# Mutating a minibinder against a DUF488 domain-containing protein

The target is a DUF488 domain-containing protein from Thermodesulfobacteriota.

Target sequence: MSIENSFFSSKAPKERKVCIAKWHRNWSGPRAERFAPSDPNAVDWKAAYRKELESRFPTPSSLRLYLQEIEKRTPDPILCCFELNPEECHRRVLAAFIKENINLDVPEWNGRRHDGQFSLLP

Starting binder sequence: MTVEEVVRRVMEEEGSFPNGQARAQRLDRLARREGLSAAESDRAMEETFRQALARQRERLARAQ

Predicted complex (target, then binder):
Amino acid sequence: MSIENSFFSSKAPKERKVCIAKWHRNWSGPRAERFAPSDPNAVDWKAAYRKELESRFPTPSSLRLYLQEIEKRTPDPILCCFELNPEECHRRVLAAFIKENINLDVPEWNGRRHDGQFSLLP
Amino acid sequence: MTVEEVVRRVMEEEGSFPNGQARAQRLDRLARREGLSAAESDRAMEETFRQALARQRERLARAQ
């Protein structure tokens, strides 16, 4: 199982992109709604999001089943949100949660030069 | 209200958003209030995202 993170406008293959944001109203591709935060404006929104993940996925098995559901629809999914810088995005919290609970690395998609510049290269 | 005006209003608040989801939520709410079509809302979303990323790139370049 290969799962990666990126942002919507990255050079990652569009057919592998899975939306993990609630407010991308017109995203026409697959969505992983259970990975989207419900309150992006919470005072400590990263901690609130982490607690949401723990509530939604109380066991490692529940997380594995959801990831398998995503991969069935979108092989080798790339979980996407808005920020170029992953440290400013909930996707980094998600990657840590997945690693801690099922020991699966979810790296940023590595399209050569884009990570080194936080760039929006076409 | 035009797509350009919606984008401008959201981007005037850009520094107040804790993350891109908060910015997207604000954009969606404003676009709905102003009656933008689905196509117009999509264009506003893309342009807002583009402008926000450009500002982020500029900030990182200046920090170096």
């Amino acid at each position: 199982m290969s799962i990666e993170n990126s942002f919507f406008s990255s050079k990652a293959p569009k057919e592998r992109k899975v939306c993990i944001a609630k407010w991308h109203r017109n995203w026409s591709g697959p969505r992983a709604e259970r990975f989207a935060p419900s309150d992006p404006n919470a005072v400590d929104w990263k901690a609130a999001y982490r607690k949401e993940l723990e509530s939604r996925f109380p066991t490692p098995s529940s997380l594995r089943l959801y990831l398998q559901e995503i991969e069935k629809r979108t092989p080798d999914p790339i979980l996407c949100c808005f920020e170029l810088n992953p440290e400013e995005c909930h996707r980094r919290v998600l990657a840590a949660f997945i690693k801690e609970n099922i020991n699966l690395d979810v790296p940023e998609w590595n399209g050569r030069r884009h990570d080194g510049q936080f760039s929006l290269l076409p | 209200m035009t797509v350009e005006e919606v984008v401008r209003r959201v981007m005037e608040e850009e520094g107040s958003f804790p993350n891109g989801q908060a910015r997207a939520q604000r954009l969606d709410r404003l676009a709905r209030r102003e009656g933008l079509s689905a196509a117009e809302s999509d264009r506003a979303m893309e342009e807002t995202f583009r402008q926000a990323l450009a500002r982020q790139r500029e900030r990182l370049a200046r920090a170096q």

Every structure and outcome here is predicted rather than measured, so real binding may differ.

## Round 1: p.Ala38Tyr

What's the predicted binding verdict on p.Ala38Tyr? Indifferent: no real change. The binder's Ala38, in helix 3, has no consistent contact with the target, whereas tyrosine is long enough to reach the target's Asn26. Resting a ring against this polar loop residue apparently adds little. The starting design remains the reference, the best design so far and the one each new mutation is made on.

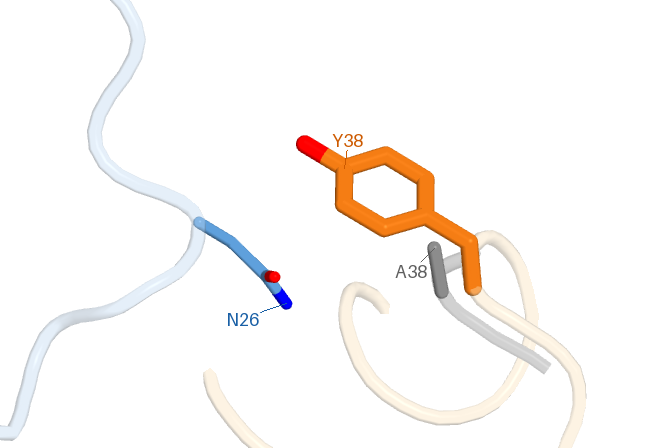
Close-up of p.Ala38Tyr, with the old side chain in gray, the new one in orange and the target's Asn26 in blue. Dashes in these pictures mark polar contacts in a single prediction; the discussion ignores those that don't recur across predictions.

## Round 2: p.Gly20Ala

Is the p.Gly20Ala variant predicted to strengthen or weaken binding to the target? Neither; predicted binding stays about the same. The binder's Gly20, in helix 2, hydrogen bonds through its backbone to the target's Glu83. Alanine keeps that bond and also leans against Glu83, while the binder's Ala24 loses touch with the target's Phe82. A methyl group seems tolerable but brings no net gain, so Gly20 stays.

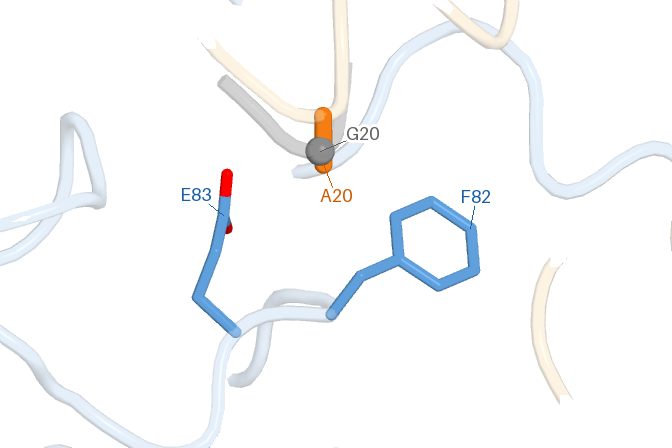
The p.Gly20Ala site beside the target's Phe82 and Glu83.

## Round 3: p.Gln21Asp

Suppose someone claims that p.Gln21Asp would impair recognition of the target. True? Not true; recognition is predicted to improve greatly. The binder's Gln21, in helix 2, lies against the target's Ala21, Pro37, Pro40 and Phe82 and hydrogen bonds to the backbone of its Lys22. Aspartate gives up Pro37, settles against the target's Lys22 and Trp23, and bonds to the backbone of both.

A carboxylate is a good acceptor for backbone NH groups, which probably explains why it suits this loop. Elsewhere, the binder's Ala22 and Met45 gain contact with the target's Pro40 and His24, respectively, while the salt bridge from the binder's Asp28 to the target's Arg25 disappears. This variant becomes the reference.

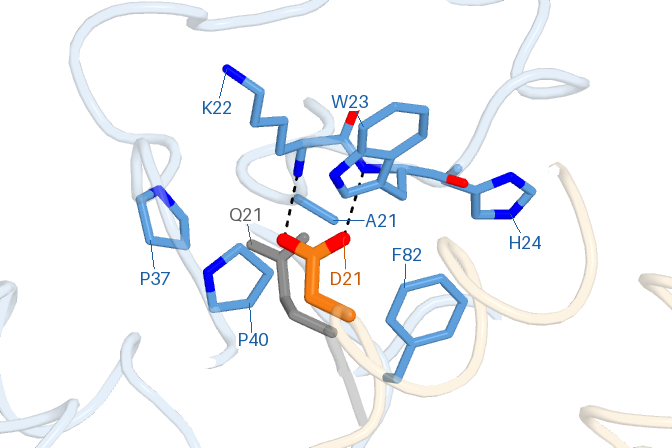
The p.Gln21Asp site among the target's Ala21, Lys22, Trp23, Pro37, Pro40 and Phe82.

## Round 4: p.Gln25His

Does p.Gln25His strengthen or weaken the predicted complex? It does neither. The binder's Gln25, in helix 2, rests against the target's Trp23 and hydrogen bonds to its Asn41. Histidine, which can likewise donate or accept a hydrogen bond, reproduces both interactions. The reference keeps Gln25.

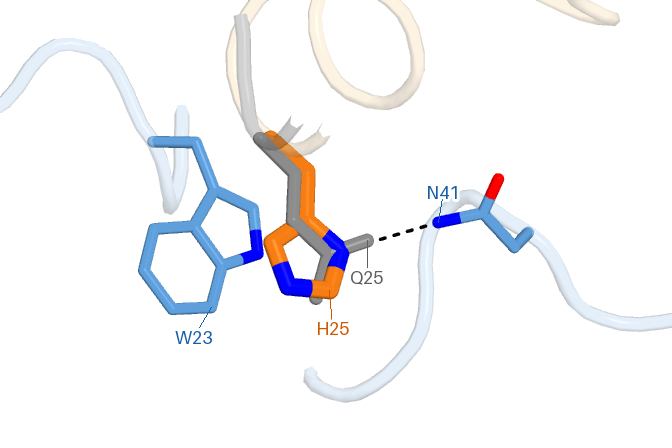
A view of p.Gln25His with the target's Trp23 and Asn41.

## Round 5: p.Asp21Trp

In the computational model, does p.Asp21Trp tighten or loosen the complex? It loosens it severely. The binder's Asp21 is closely surrounded and bonded to the target backbone at Lys22 and Trp23. With tryptophan, the binder cannot be placed reliably, so there are no new contacts to interpret. The indole is presumably too bulky, and it cannot accept those hydrogen bonds. Asp21 stays.

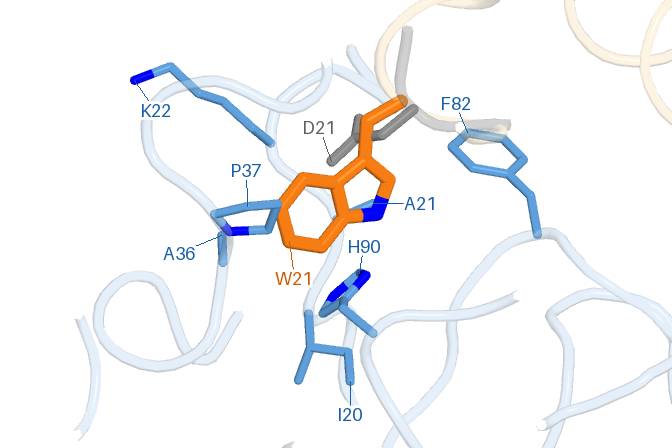
The p.Asp21Trp variant laid onto the earlier design's pose, with the target's Ala21, Lys22, Pro37, Phe82 and His90.

## Round 6: p.Asn19Gly

Could anyone tell me whether p.Asn19Gly improves this binder's affinity for the target? No, predicted affinity drops sharply. The binder's Asn19, in the loop before helix 2, hydrogen bonds to the backbone of the target's Pro40 and lies against its Trp45. The glycine variant yields no trustworthy bound arrangement. Removing the side chain likely costs an anchor and makes the loop more flexible. The reference keeps Asn19.

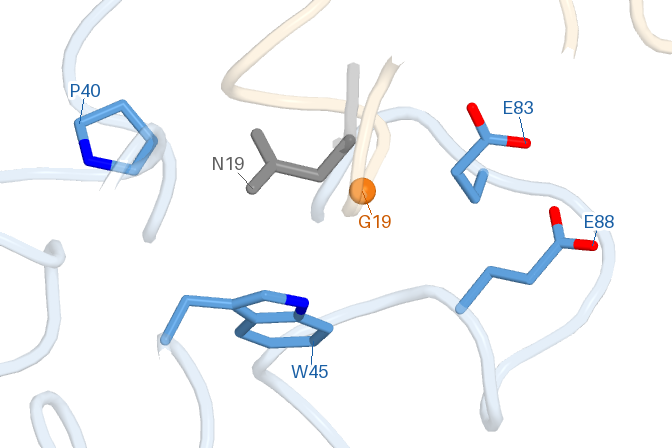
The p.Asn19Gly site with the target's Pro40, Trp45, Glu83 and Glu88.

## Round 7: p.Asp21Asn

What's the binding verdict on p.Asp21Asn? Unfavorable: weaker predicted binding. Asparagine still touches the target's Pro40 and Phe82, but it leaves Ala21, Lys22 and Trp23, trading the backbone hydrogen bonds for a bond to the target's His90. The binder's Ala22 also loses the target's Pro40, and the return of the salt bridge from the binder's Asp28 to the target's Arg25 does not compensate.

Because asparagine and aspartate are nearly the same size, the carboxylate itself appears to matter. The reference retains Asp21.

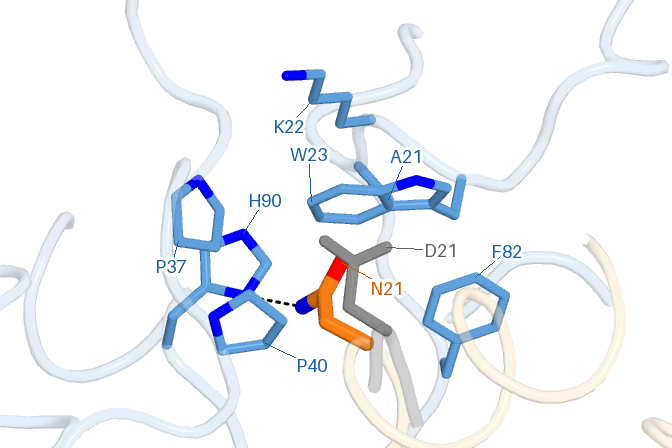
Close-up of p.Asp21Asn amid the target's Lys22, Trp23, Pro40, Phe82 and His90.

## Round 8: p.Phe49Met

Is the p.Phe49Met variant predicted to strengthen or weaken binding? It is predicted to strengthen it. The binder's Phe49, in helix 3, contacts the target's Phe8, Ser9 and Phe82. Methionine keeps both phenylalanines as partners and exchanges Ser9 for the target's His24. A flexible, sulfur-containing chain may fit among these aromatic rings more comfortably than a rigid ring does. Met49 joins Asp21 in the new reference.

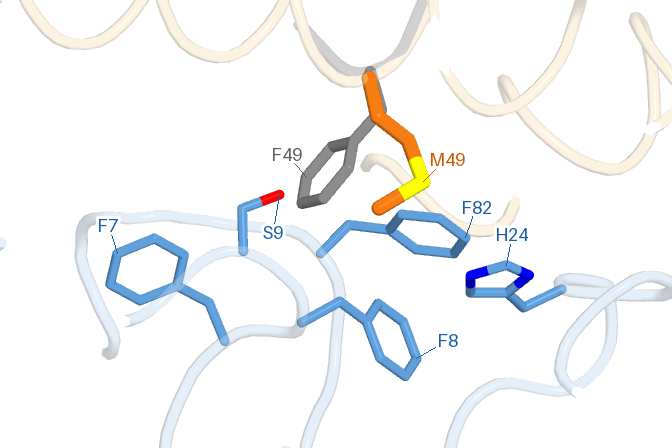
The p.Phe49Met site with the target's Phe7, Phe8, Ser9, His24 and Phe82.

## Round 9: p.Gly20Ser

The mutation p.Gly20Ser would impair recognition of the target. True? True, recognition is predicted to suffer. Serine keeps glycine's backbone bond to the target's Glu83, adds a further hydrogen bond to it, and presses against both Glu83 and Phe82. Next door, however, the binder's Asp21 loses the target's Ala21 and Lys22, including the Lys22 backbone bond, and picks up a bond to His90.

Since alanine is tolerated here in the starting design, the hydroxyl may be gaining its interactions at the expense of Asp21. Gly20 stays.

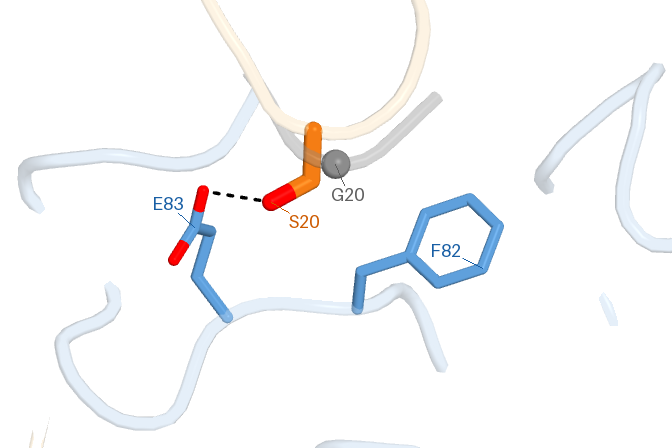
A view of p.Gly20Ser next to the target's Phe82 and Glu83.

## Round 10: p.Asn19Tyr

Does p.Asn19Tyr strengthen or weaken the modelled complex? It weakens it greatly. Tyrosine touches the target's Pro40, Trp45, Cys89 and His90 and hydrogen bonds to His90, while the binder's Ala22 gains contact and a backbone bond with the target's Asn41. Missing from this busier interface is asparagine's bond to the Pro40 backbone. That bond, made by a compact residue, seems worth more than everything the ring adds. The reference is unchanged.

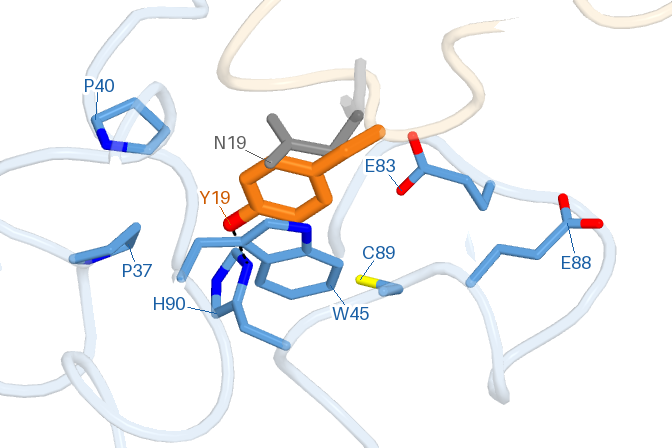
The p.Asn19Tyr site among the target's Pro40, Trp45, Cys89 and His90.

## Round 11: p.Gln25Lys

In the computational model, does p.Gln25Lys tighten or loosen the complex? Neither; it holds about as well as before. Lysine preserves glutamine's contact with the target's Trp23, plausibly through its methylene groups, but drops the hydrogen bond to the target's Asn41. That bond looks dispensable, and the positive charge offers no evident benefit. Gln25 remains.

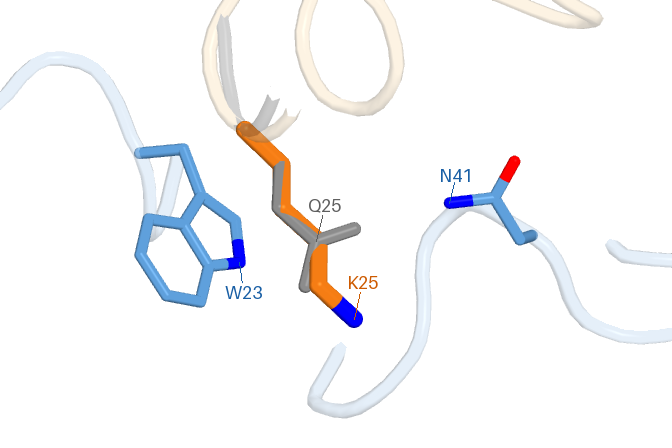
Close-up of p.Gln25Lys with the target's Trp23 and Asn41.

## Round 12: p.Gln25Met

Would someone kindly tell me whether p.Gln25Met improves affinity for the target? No, predicted affinity is steady. Methionine also lies against the target's Trp23 and forgoes glutamine's bond to Asn41. Making this position more hydrophobic apparently earns nothing extra, and the reference stands.

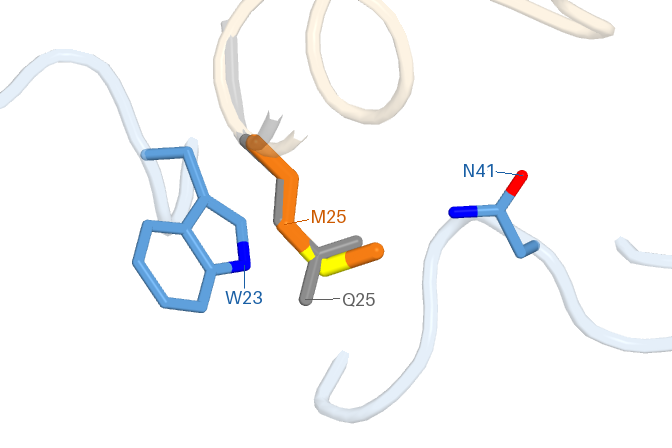
The p.Gln25Met site beside the target's Trp23 and Asn41.

## Round 13: p.Ala22Met

What's the binding verdict on p.Ala22Met? Unfavorable: binding is expected to weaken. The binder's Ala22, in helix 2, sits against the target's Pro40, and methionine extends to Asn41 as well. The binder's Asp42 gains a hydrogen bond to the target's Asn26, but along helix 2, Asp21 loses the target's Phe82, Gln25 its bond to Asn41, and Asp28 its contact with Trp23. These scattered losses suggest that the larger side chain nudges the helix out of place. Ala22 stays.

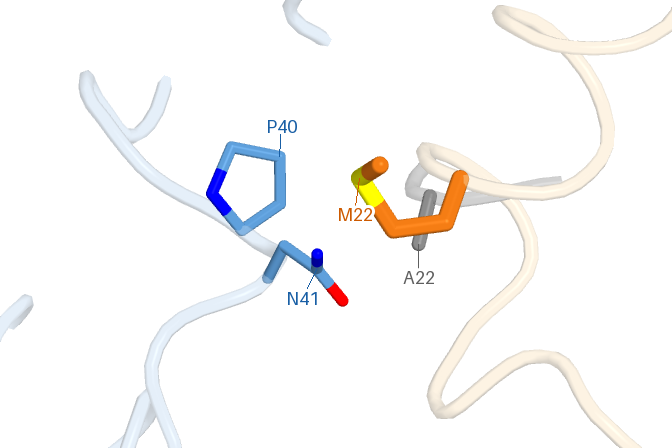
A view of p.Ala22Met with the target's Pro40 and Asn41.

## Round 14: p.Asn19Phe

Is the p.Asn19Phe variant predicted to strengthen or weaken binding? It is predicted to weaken it by a wide margin. Phenylalanine loses asparagine's hold on the target's Pro40 backbone and Trp45 and meets Phe82 instead. The binder's Ala22 and Arg26 now engage the target's Asn41, suggesting a shifted pose. With glycine and tyrosine also faring badly, this loop position appears to need asparagine's size and hydrogen bonding. The reference keeps it.

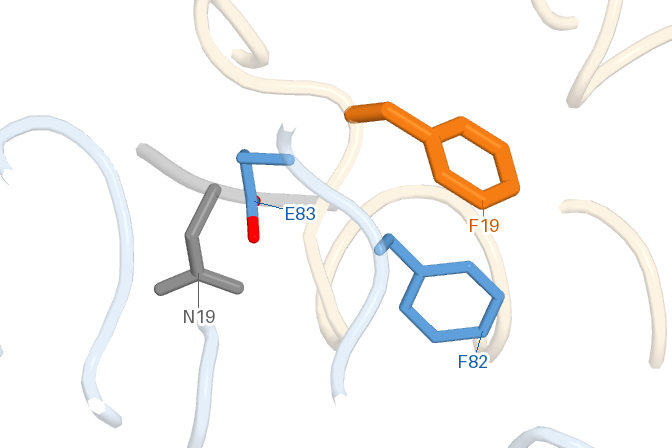
The p.Asn19Phe site, with the old binder laid onto the new pose beside the target's Phe82 and Glu83.

## Round 15: p.Arg57Ser

Is it true that p.Arg57Ser would impair recognition of the target? Not true; predicted recognition stays steady. The binder's Arg57, in helix 3, hydrogen bonds to the backbone of Pro122, the last residue of the target sequence. Serine loses that bond and only grazes the target's Leu84. A link between a flexible side chain and a chain end may be too mobile to contribute much. The reference retains Arg57.

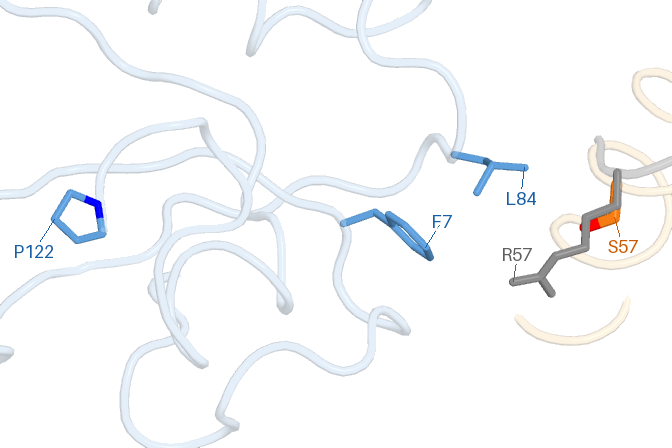
Close-up of p.Arg57Ser with the target's Phe7, Leu84 and Pro122.

## Round 16: p.Pro18Phe

Does p.Pro18Phe strengthen or weaken the predicted complex? It weakens it. The binder's Pro18, in the loop before helix 2, rests against the target's Trp45. Phenylalanine keeps that contact and adds the target's Asn41, so the contacts alone do not explain the decline. Perhaps proline's rigidity helps position the binder's neighboring Asn19. Pro18 stays.

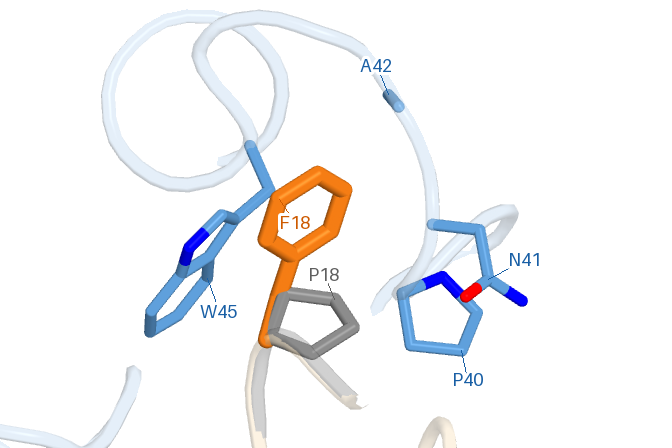
The p.Pro18Phe site with the target's Pro40, Asn41, Ala42 and Trp45.

## Round 17: p.Gln25Asn

In the computational model, does p.Gln25Asn tighten or loosen the complex? Neither; its modelled strength is much the same. The shorter amide still touches the target's Trp23 but no longer bonds to its Asn41. As with lysine and methionine, losing that bond carries no clear cost. The reference keeps Gln25.

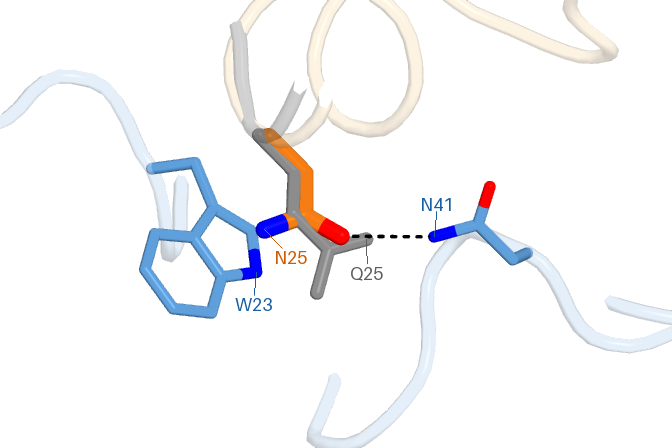
A view of p.Gln25Asn beside the target's Trp23 and Asn41.

## Round 18: p.Ala24Asp

May I ask whether p.Ala24Asp improves affinity for the target? No, predicted affinity falls steeply. The binder's Ala24, in helix 2, tucks against the target's Trp23 and Phe82. With aspartate, the model finds no dependable way to seat the binder. A likely cause is that a larger, charged group must shed water to fit against these aromatic rings, close to the binder's already negative Asp21. Ala24 is retained.

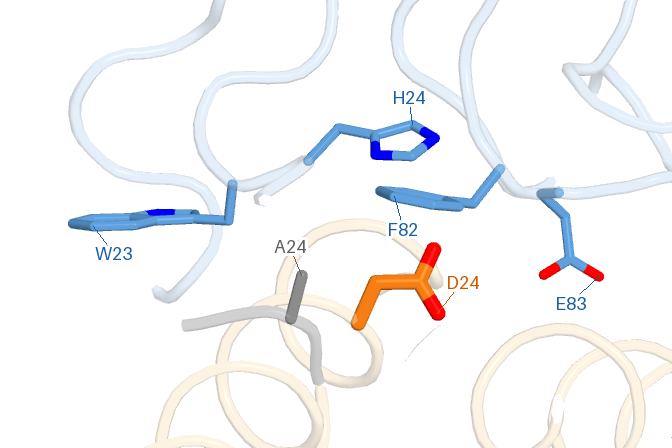
The p.Ala24Asp site among the target's Trp23, His24, Phe82 and Glu83.

## Round 19: p.Ala22Asp

What's the binding verdict on p.Ala22Asp? Unfavorable: much weaker predicted binding. Aspartate exchanges alanine's contact with the target's Pro40 for contact with Asn41. The binder's Gln25 also loses its bond to Asn41, though earlier rounds suggest that this alone costs little. More likely, aspartate, like methionine, is too large here, and its charge is also a poor match for the nonpolar proline ring. The reference is unchanged.

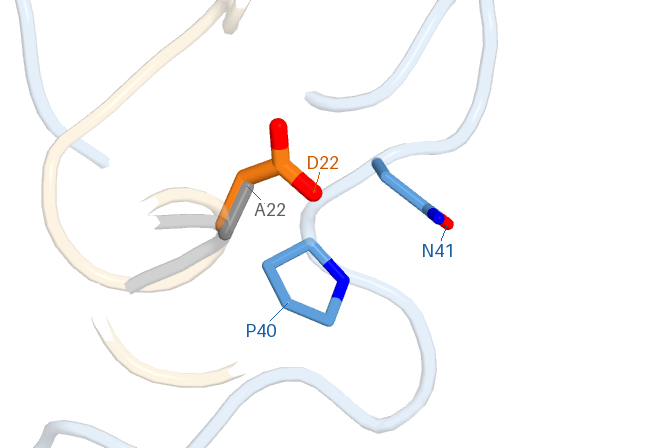
Close-up of p.Ala22Asp with the target's Pro40 and Asn41.

## What this target wants from a binder

The best design overall carries p.Gln21Asp/p.Phe49Met. It is predicted to bind far better than the starting design, and its interface is modelled with confidence.

Final binder sequence: MTVEEVVRRVMEEEGSFPNGDARAQRLDRLARREGLSAAESDRAMEETMRQALARQRERLARAQ

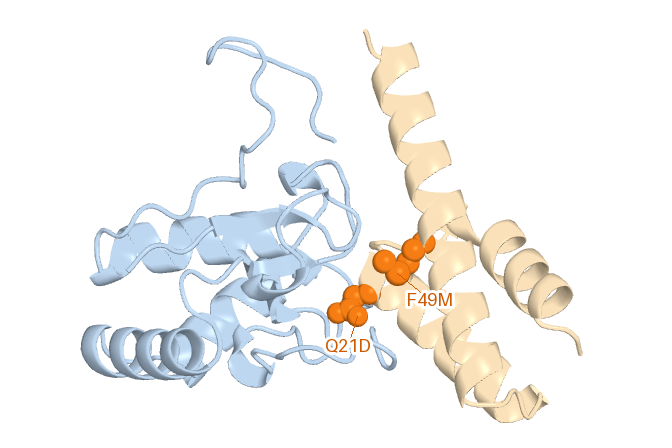
The whole final complex, with the target in pale blue, the binder in pale orange and the p.Gln21Asp/p.Phe49Met side chains as orange spheres.

The predictions favor an interface built around the start of the binder's helix 2 and the loop leading into it. Aspartate is preferred at position 21, where it bonds to the target backbone at Lys22 and Trp23; neutral amides and bulky tryptophan all do worse. In the loop, the preference is for Asn19, bonded to the backbone of the target's Pro40, and for Pro18 against the target's Trp45.

Around these anchors, the predictions favor small side chains: glycine or alanine at binder position 20, alanine at 22 against the target's Pro40, and alanine at 24 against its Trp23 and Phe82. On helix 3, they prefer flexible methionine to phenylalanine at position 49, among the target's Phe8, His24 and Phe82. Binder position 25 accepts varied side chains, all of which keep touching the target's Trp23, and the mutations tried at 38 and 57 make little difference.

The predictions disfavor aromatic rings at binder positions 18, 19 and 21, glycine at 19, serine at 20, added bulk at 22, and aspartate at 22 or 24. Several of these mutations create new contacts and still weaken predicted binding, so preserving the close fit of the binder's Asn19 and Asp21 to the target backbone appears to matter more than enlarging the interface.